User: A tryptophan sits on a loop of my target, a DUF4253 domain-containing protein from Actinomycetes, at a site rich in acidic residues.

The target is: MAIDIVFFLAPDDETAAETRPNGPGPALTSVTFHSFDPDDAVVEWELYFEAPCRELPPLEQLYKRDWPRYVAPLLNDGIGVFAVSEKLTSALADAGPSELRELTARWTERLRLAGEDDMTDDDPPAILEGVAQLAATAHSADGCLGLYCWHY

The starting minibinder is: MSKEELEELMEEIFYKIRLVLYSKKIKGMSIREKYRVIHKIKRLILKDEEGLEKAKEIIKKVYDDETYEKLLKLLNQFKEARRRRKKIEEEEQ

Co-folded model of the target and the binder:
């Protein structure tokens, strides 16, 4: 039994929000990961692309940032759906291998310091590669698809 | 009970645990701090028996006594279902 985290493509916020009860169905392109905190993760990734460097910034910089935009709010069952910003989606789609490796190393260090790296079933390189591939697909769809995350 | 039935039971119990964790207030925490603590609690419950005991300790510290007693009851049910599933898995090997 694992905590599911599903990044997926949808044509609009309404379609993405409709996935809340059961997650995205087979008609929506998706990748599934487990056991990390995806709303903090995307904020960490945003922070990287705003000022790329290998050095991990203080945790309070992460905590001062806004939450991702939830298209289906977290309710009493802990299920929510948020949009990955168009800015982050484009950055992930355009990122070169060295940028992805540097982001991956920095995010891995964040997770290790938080004690979360021994609790996830997936490793950070595989997570970021999978999400970047989805972002590239959204980017190639010429504005017809957005990147979202369903989690509980 | 079959292994599949025990897995379904564990999922039902874990859903009830999540409903209590998210619906009850944690005094002195922002909603964002609350969700980070709950995420840690969920991961600990699912990890192993040592993790489940650590989850009980965190819950006792952050929730009121009534909520703690309710969660403790559900966690003990989850622990027993997981133990029974593991025993069946061991007998099948």
């Amino acid at each position: 039994m694992a905590i599911d985290i599903v990044f997926f493509l949808a044509p609009d916020d309404e379609t993405a929000a409709e996935t809340r009860p059961n997650g995205p169905g087979p008609a929506l392109t998706s990748v599934t990961f487990h056991s990390f905190d995806p709303d903090d993760a995307v904020v960490e990734w945003e922070l990287y692309f705003e000022a790329p460097c290998r050095e991990l910034p203080p945790l309070e910089q992460l905590y001062k940032r806004d939450w991702p935009r939830y298209v289906a709010p977290l309710l009493n069952d802990g299920i929510g759906v948020f949009a990955v910003s168009e800015k982050l989606t484009s950055a992930l789609a355009d990122a070169g291998p060295s940028e992805l490796r540097e982001l991956t190393a920095r995010w891995t260090e964040r997770l290790r310091l938080a004690g979360e790296d021994d609790m996830t079933d997936d490793d950070p390189p595989a997570i970021l590669e999978g999400v970047a591939q989805l972002a590239a697909t959204a980017h190639s769809a010429d504005g017809c698809l957005g990147l979202y995350c369903w989690h509980y | 009970m079959s292994k599949e039935e025990l897995e379904e039971l564990m999922e039902e119990i874990f859903y009830k645990i999540r409903l209590v964790l998210y619906s009850k207030k944690i005094k002195g925490m922002s909603i964002r701090e609350k969700y980070r603590v709950i995420h840690k609690i969920k991961r600990l419950i699912l990890k192993d028996e040592e993790g489940l005991e650590k989850a009980k300790e965190i819950i006792k510290k952050v929730y009121d006594d009534e909520t703690y007693e309710k969660l403790l009851k559900l966690l003990n049910q989850f622990k027993e279902a997981r133990r029974r599933r593991k025993k069946i898995e061991e007998e099948e090997q």

How do they meet?

Expert: Every structure and outcome here is a prediction, with no measured affinity behind it. The binder's first helix lies against target M1 and the N76–G78 loop. Its second helix touches that tryptophan, W67, and pairs positive side chains with target D40, E116 and D118.

User: What does the first round, Y35H/K40R in the binder's second helix, do?

Expert: It ranks higher and becomes the working design. Histidine keeps the tyrosine's packing against target W67 and L74 and adds a hydrogen bond to D39. Binder R40 only grazes target A114–E116, and binder L44 loses target M119. The new bond may help, but the two changes share the credit.

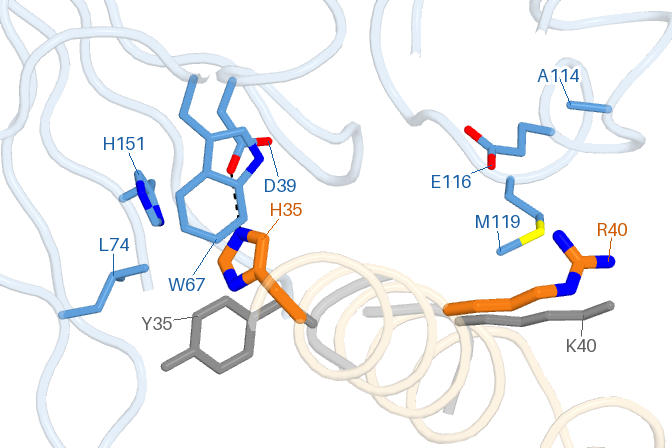
Y35H/K40R near target D39, W67 and E116, with old side chains gray, new ones orange and target residues blue. Throughout, dashed lines are the polar contacts of just the one model drawn; the text counts only contacts that most of the models share.

User: What about R43D, further along that helix?

Expert: It ranks far lower. Arginine rests against target I3 and S35 and forms a salt bridge with E116. The variant cannot be placed reliably, but aspartate would plausibly repel that glutamate.

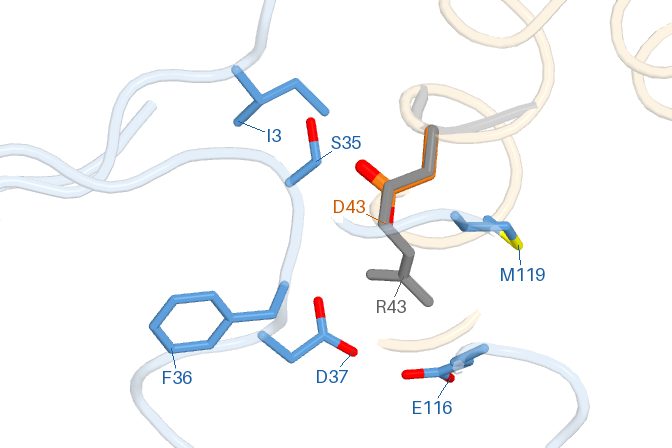
R43D laid onto the earlier design's pose, beside target I3, S35 and E116.

User: And H39R, in the same helix?

Expert: The ranking is about level, so histidine stays. Both residues touch target D37, and arginine adds salt bridges to D37 and D39. Elsewhere, binder I31 replaces H35 against target W67, and binder M10 meets target M1. Extra charge pairs bring no evident net gain here.

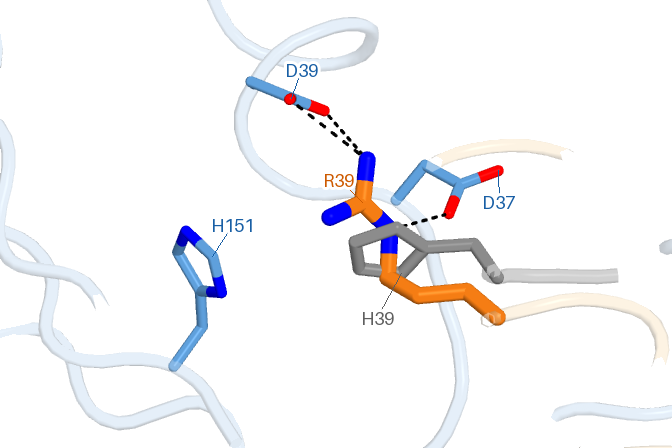
H39R beside target D37, D39 and H151.

User: How does K27E, in a binder loop, fare?

Expert: It is predicted to boost binding and joins the working design. Neither residue holds a lasting contact with the target. Binder L44 regains target M119, but the contacts offer no direct explanation.

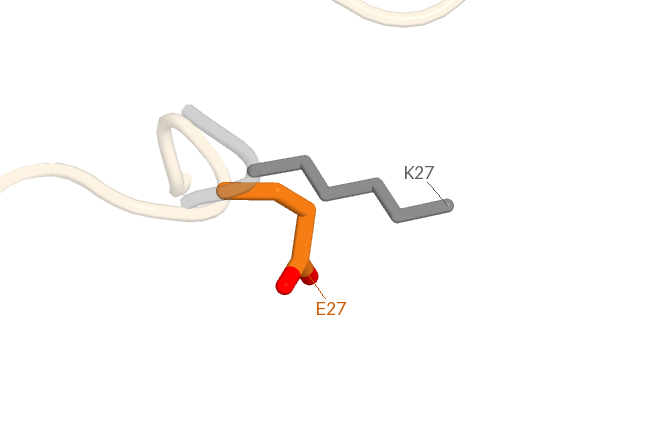
K27E, with no target residue near enough to draw.

User: What happens with R36G in the second helix?

Expert: Predicted binding diminishes sharply. Arginine pairs with target D40 and leans on Y63, whereas glycine merely brushes D37. Losing both interactions probably matters, and glycine may also loosen the helix.

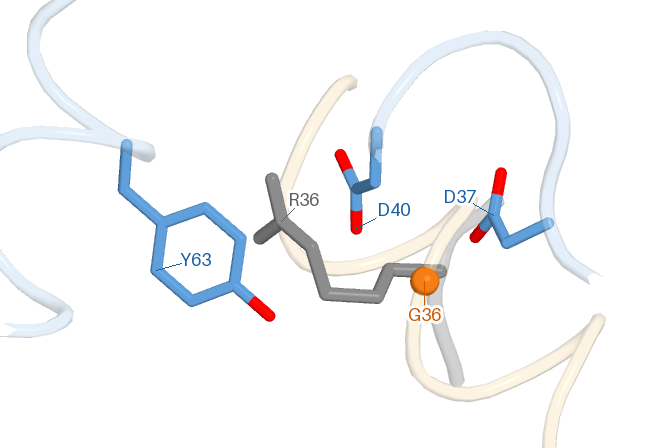
R36G near target D37, D40 and Y63.

User: And R40F, one turn along?

Expert: That ranks far lower. In the working design, R40 now forms a hydrogen bond to the backbone of target A114 and a salt bridge with E116. Phenylalanine trades these for packing against target M119, while binder K47 loses its packing with target D118. This acidic loop seems to prefer a positive partner.

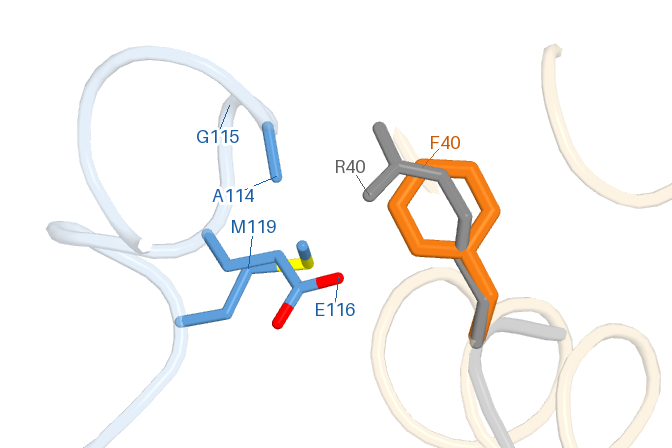
R40F beside target A114, E116 and M119.

User: What does L46W do, later in that helix?

Expert: It greatly diminishes predicted binding. Leucine fits against target M1, A2 and I3. Tryptophan misses A2, binder F14 and F78 lose target M1, and binder L44 loses target M119. The bulky ring probably disturbs the packing around it.

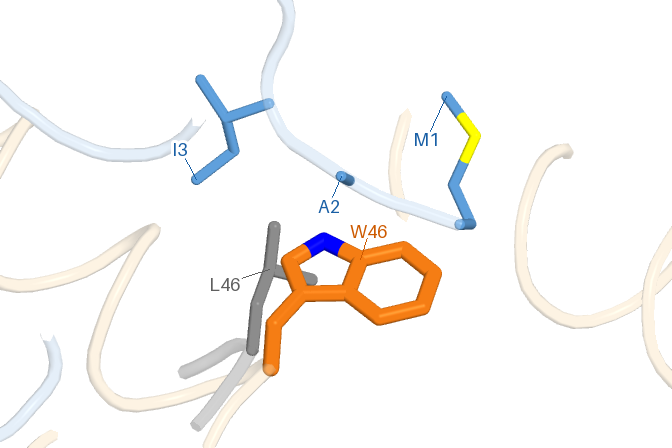
L46W against target M1, A2 and I3.

User: How about E7R/F78D, in the first and fourth helices?

Expert: The pair ranks far lower, with no dependable pose. Beforehand, binder E7 skims target M1 and binder F78 rests against it. A charged aspartate may suit that greasy methionine poorly, though neither change is tested alone.

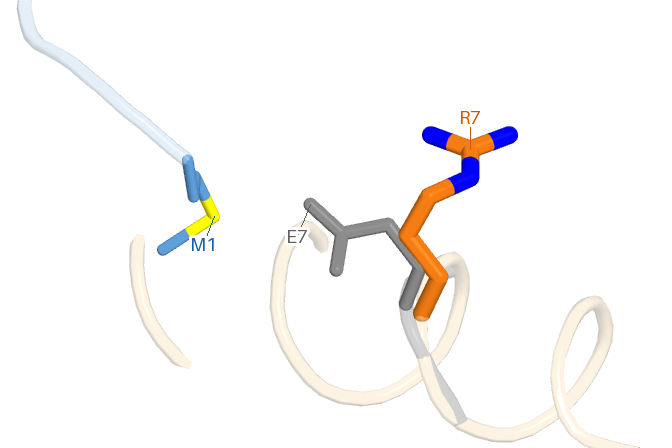
E7R laid onto the earlier design's pose, near target M1.

User: Back in the second helix, what of H39F?

Expert: It ranks higher and is carried forward. Histidine touches target F36 and D37 and hydrogen-bonds to their backbones. Phenylalanine gives up those bonds but nestles among target I3, I5, F36, D37, P38 and H151. Binder R40 also loses its bond to target A114. Broad packing appears to serve this position better than the polar contacts of histidine or arginine.

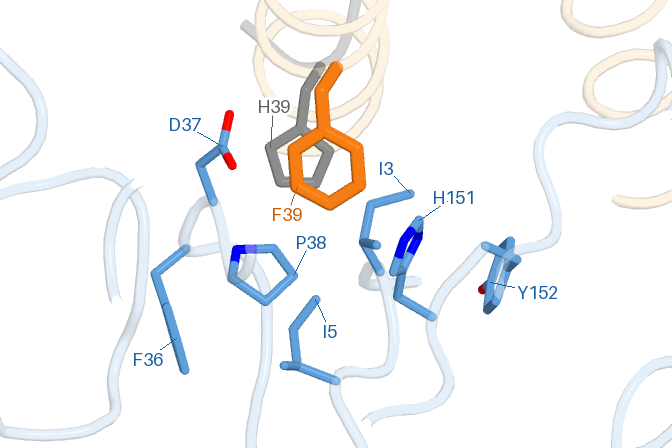
H39F among target I3, I5, F36, D37, P38 and H151.

User: Does L19I in the first helix make a difference?

Expert: It ranks about the same, and leucine stays. Both isomers lie against target N76 and D77, suggesting that either shape fits.

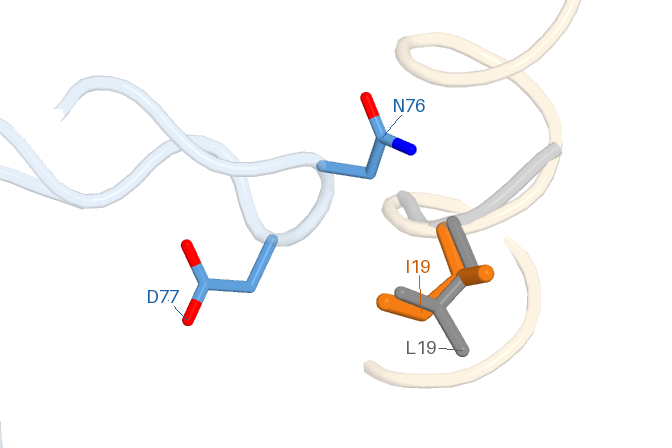
L19I beside target N76 and D77.

User: And E11K, in that helix too?

Expert: Predicted binding is essentially unchanged, so glutamate remains. Either side chain touches target M1, probably through its carbon stem, which would make the charge unimportant.

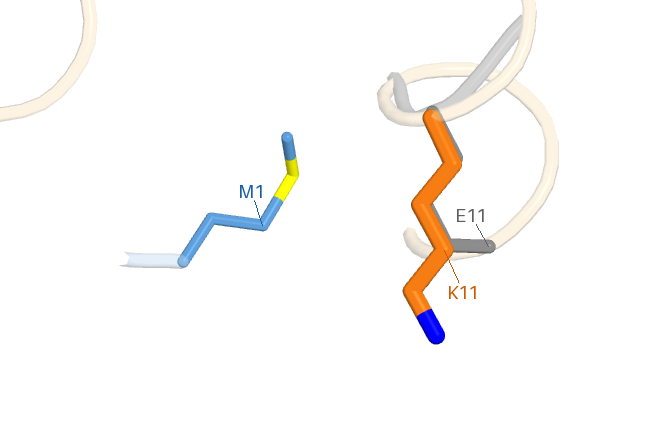
E11K beside target M1.

User: What comes of H35F in the second helix?

Expert: It ranks far below the working design. Phenylalanine keeps target W67 and reaches L74, but cannot make histidine's hydrogen bond to D39. Binder R40 also loses its salt bridge to target E116, and binder R43 its contact with target F36. The original tyrosine lacked the D39 bond too, so a small polar ring seems the better fit.

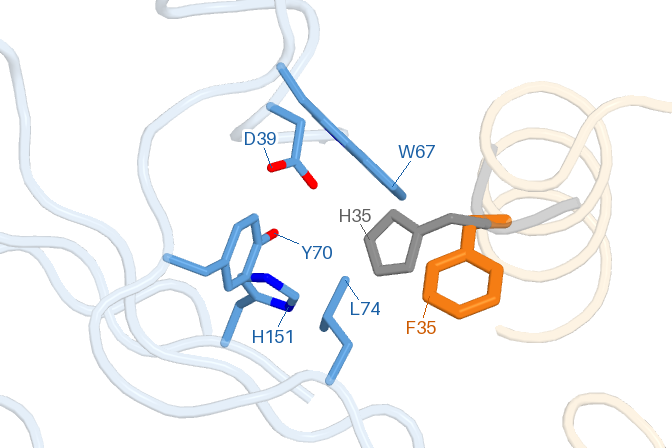
H35F near target D39, W67 and L74.

User: What about its neighbor, with R36L?

Expert: This is predicted to diminish binding greatly, and the variant's placement is uncertain. Arginine contacts target Y63 and pairs with D40. Leucine favors helices yet fares badly, as glycine does, which points to the missing salt bridge as a likely shared cause.

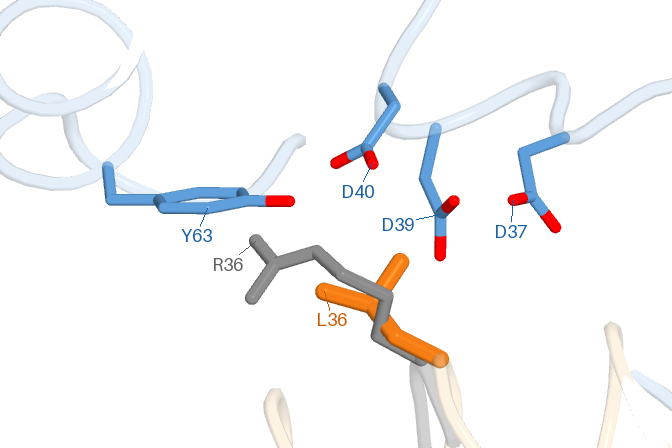
R36L near target D40 and Y63.

User: How does L44G, also in the second helix, compare?

Expert: It ranks lower. Leucine covers target M119, which glycine hardly reaches. Nearby, binder F39 exchanges target I5 and P38 for S35, and binder R43 shifts its packing from target F36 to E116. Leucine may help seat the whole helix.

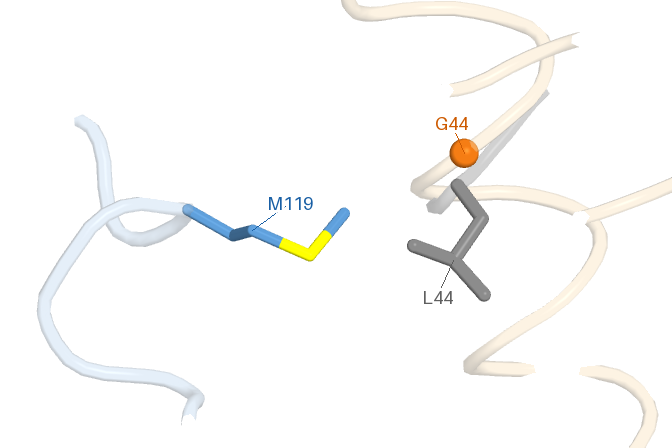
L44G beside target M119.

User: And R32F/R43T together on that helix?

Expert: Predicted binding falls steeply. Binder F32 still touches target W67 but lacks arginine's hydrogen bond to the R65 backbone. Binder T43 keeps only target M119, giving up I3, F36, the S35 backbone bond and the E116 salt bridge. Binder K47 also loses its packing with target D118. Either change could be responsible.

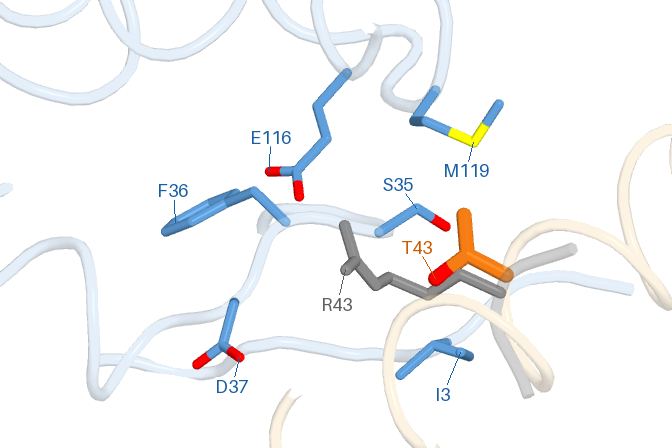
R43T near target S35, E116 and M119.

User: What does R43I/F78V do, across the second and fourth helices?

Expert: This round ranks far lower. Isoleucine touches target S35 and M119 without arginine's polar bonds, and valine loses phenylalanine's hold on target M1. Binder L19, F39 and R40 also lose their links to target N76, I5 and E116, respectively. The two effects cannot be separated, although every variant lacking binder R43 fares poorly.

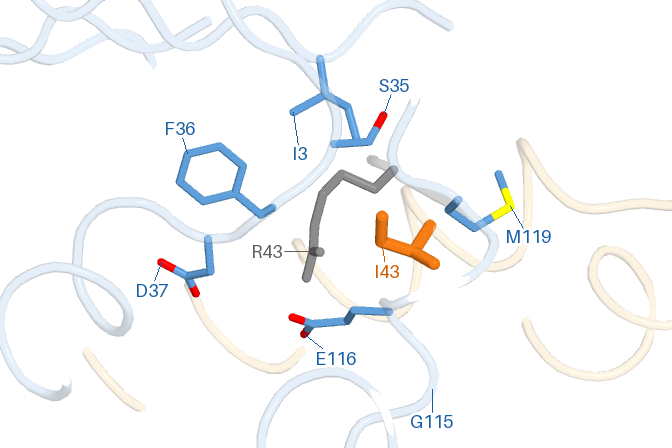
R43I near target S35, E116 and M119.

User: Which design comes out best overall?

Expert: The one carrying K27E/Y35H/H39F/K40R, which ranks far higher than the start and has a confidently predicted interface.

Its sequence is: MSKEELEELMEEIFYKIRLVLYSKKIEGMSIREKHRVIFRIKRLILKDEEGLEKAKEIIKKVYDDETYEKLLKLLNQFKEARRRRKKIEEEEQ

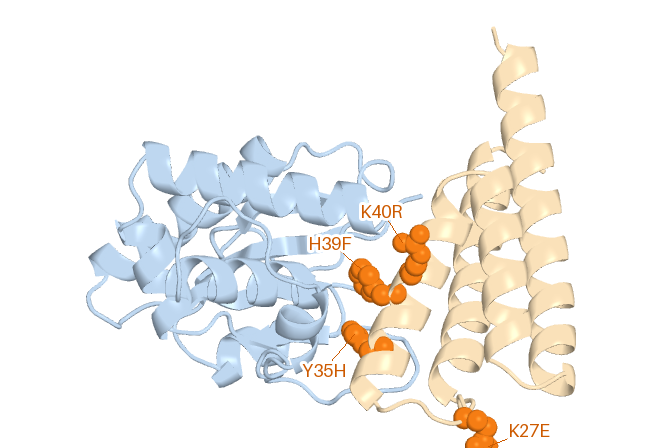
The whole final complex, with the target pale blue, the binder pale orange and the side chains of K27E/Y35H/H39F/K40R as orange spheres.

User: So what does this target want from a binder?

Expert: The predictions favor a second helix that combines well-placed charges with close packing. Binder R36 pairs with target D40, while binder R40 and R43 meet target E116. Histidine at binder position 35 offers a hydrogen bond to target D39, and phenylalanine at 39 fills the patch around target I3, F36 and H151. Leucines suit binder positions 44 and 46, against target M119 and the N-terminus, where binder F14 and F78 add aromatic contacts. Glutamate at binder position 27 is favored for unclear reasons, and positions 11 and 19 tolerate the swaps tried.

The predictions argue against replacing those three arginines with acidic or uncharged residues, removing the polar ring at binder position 35, cutting contact side chains down to glycine, or crowding the target's N-terminus with tryptophan.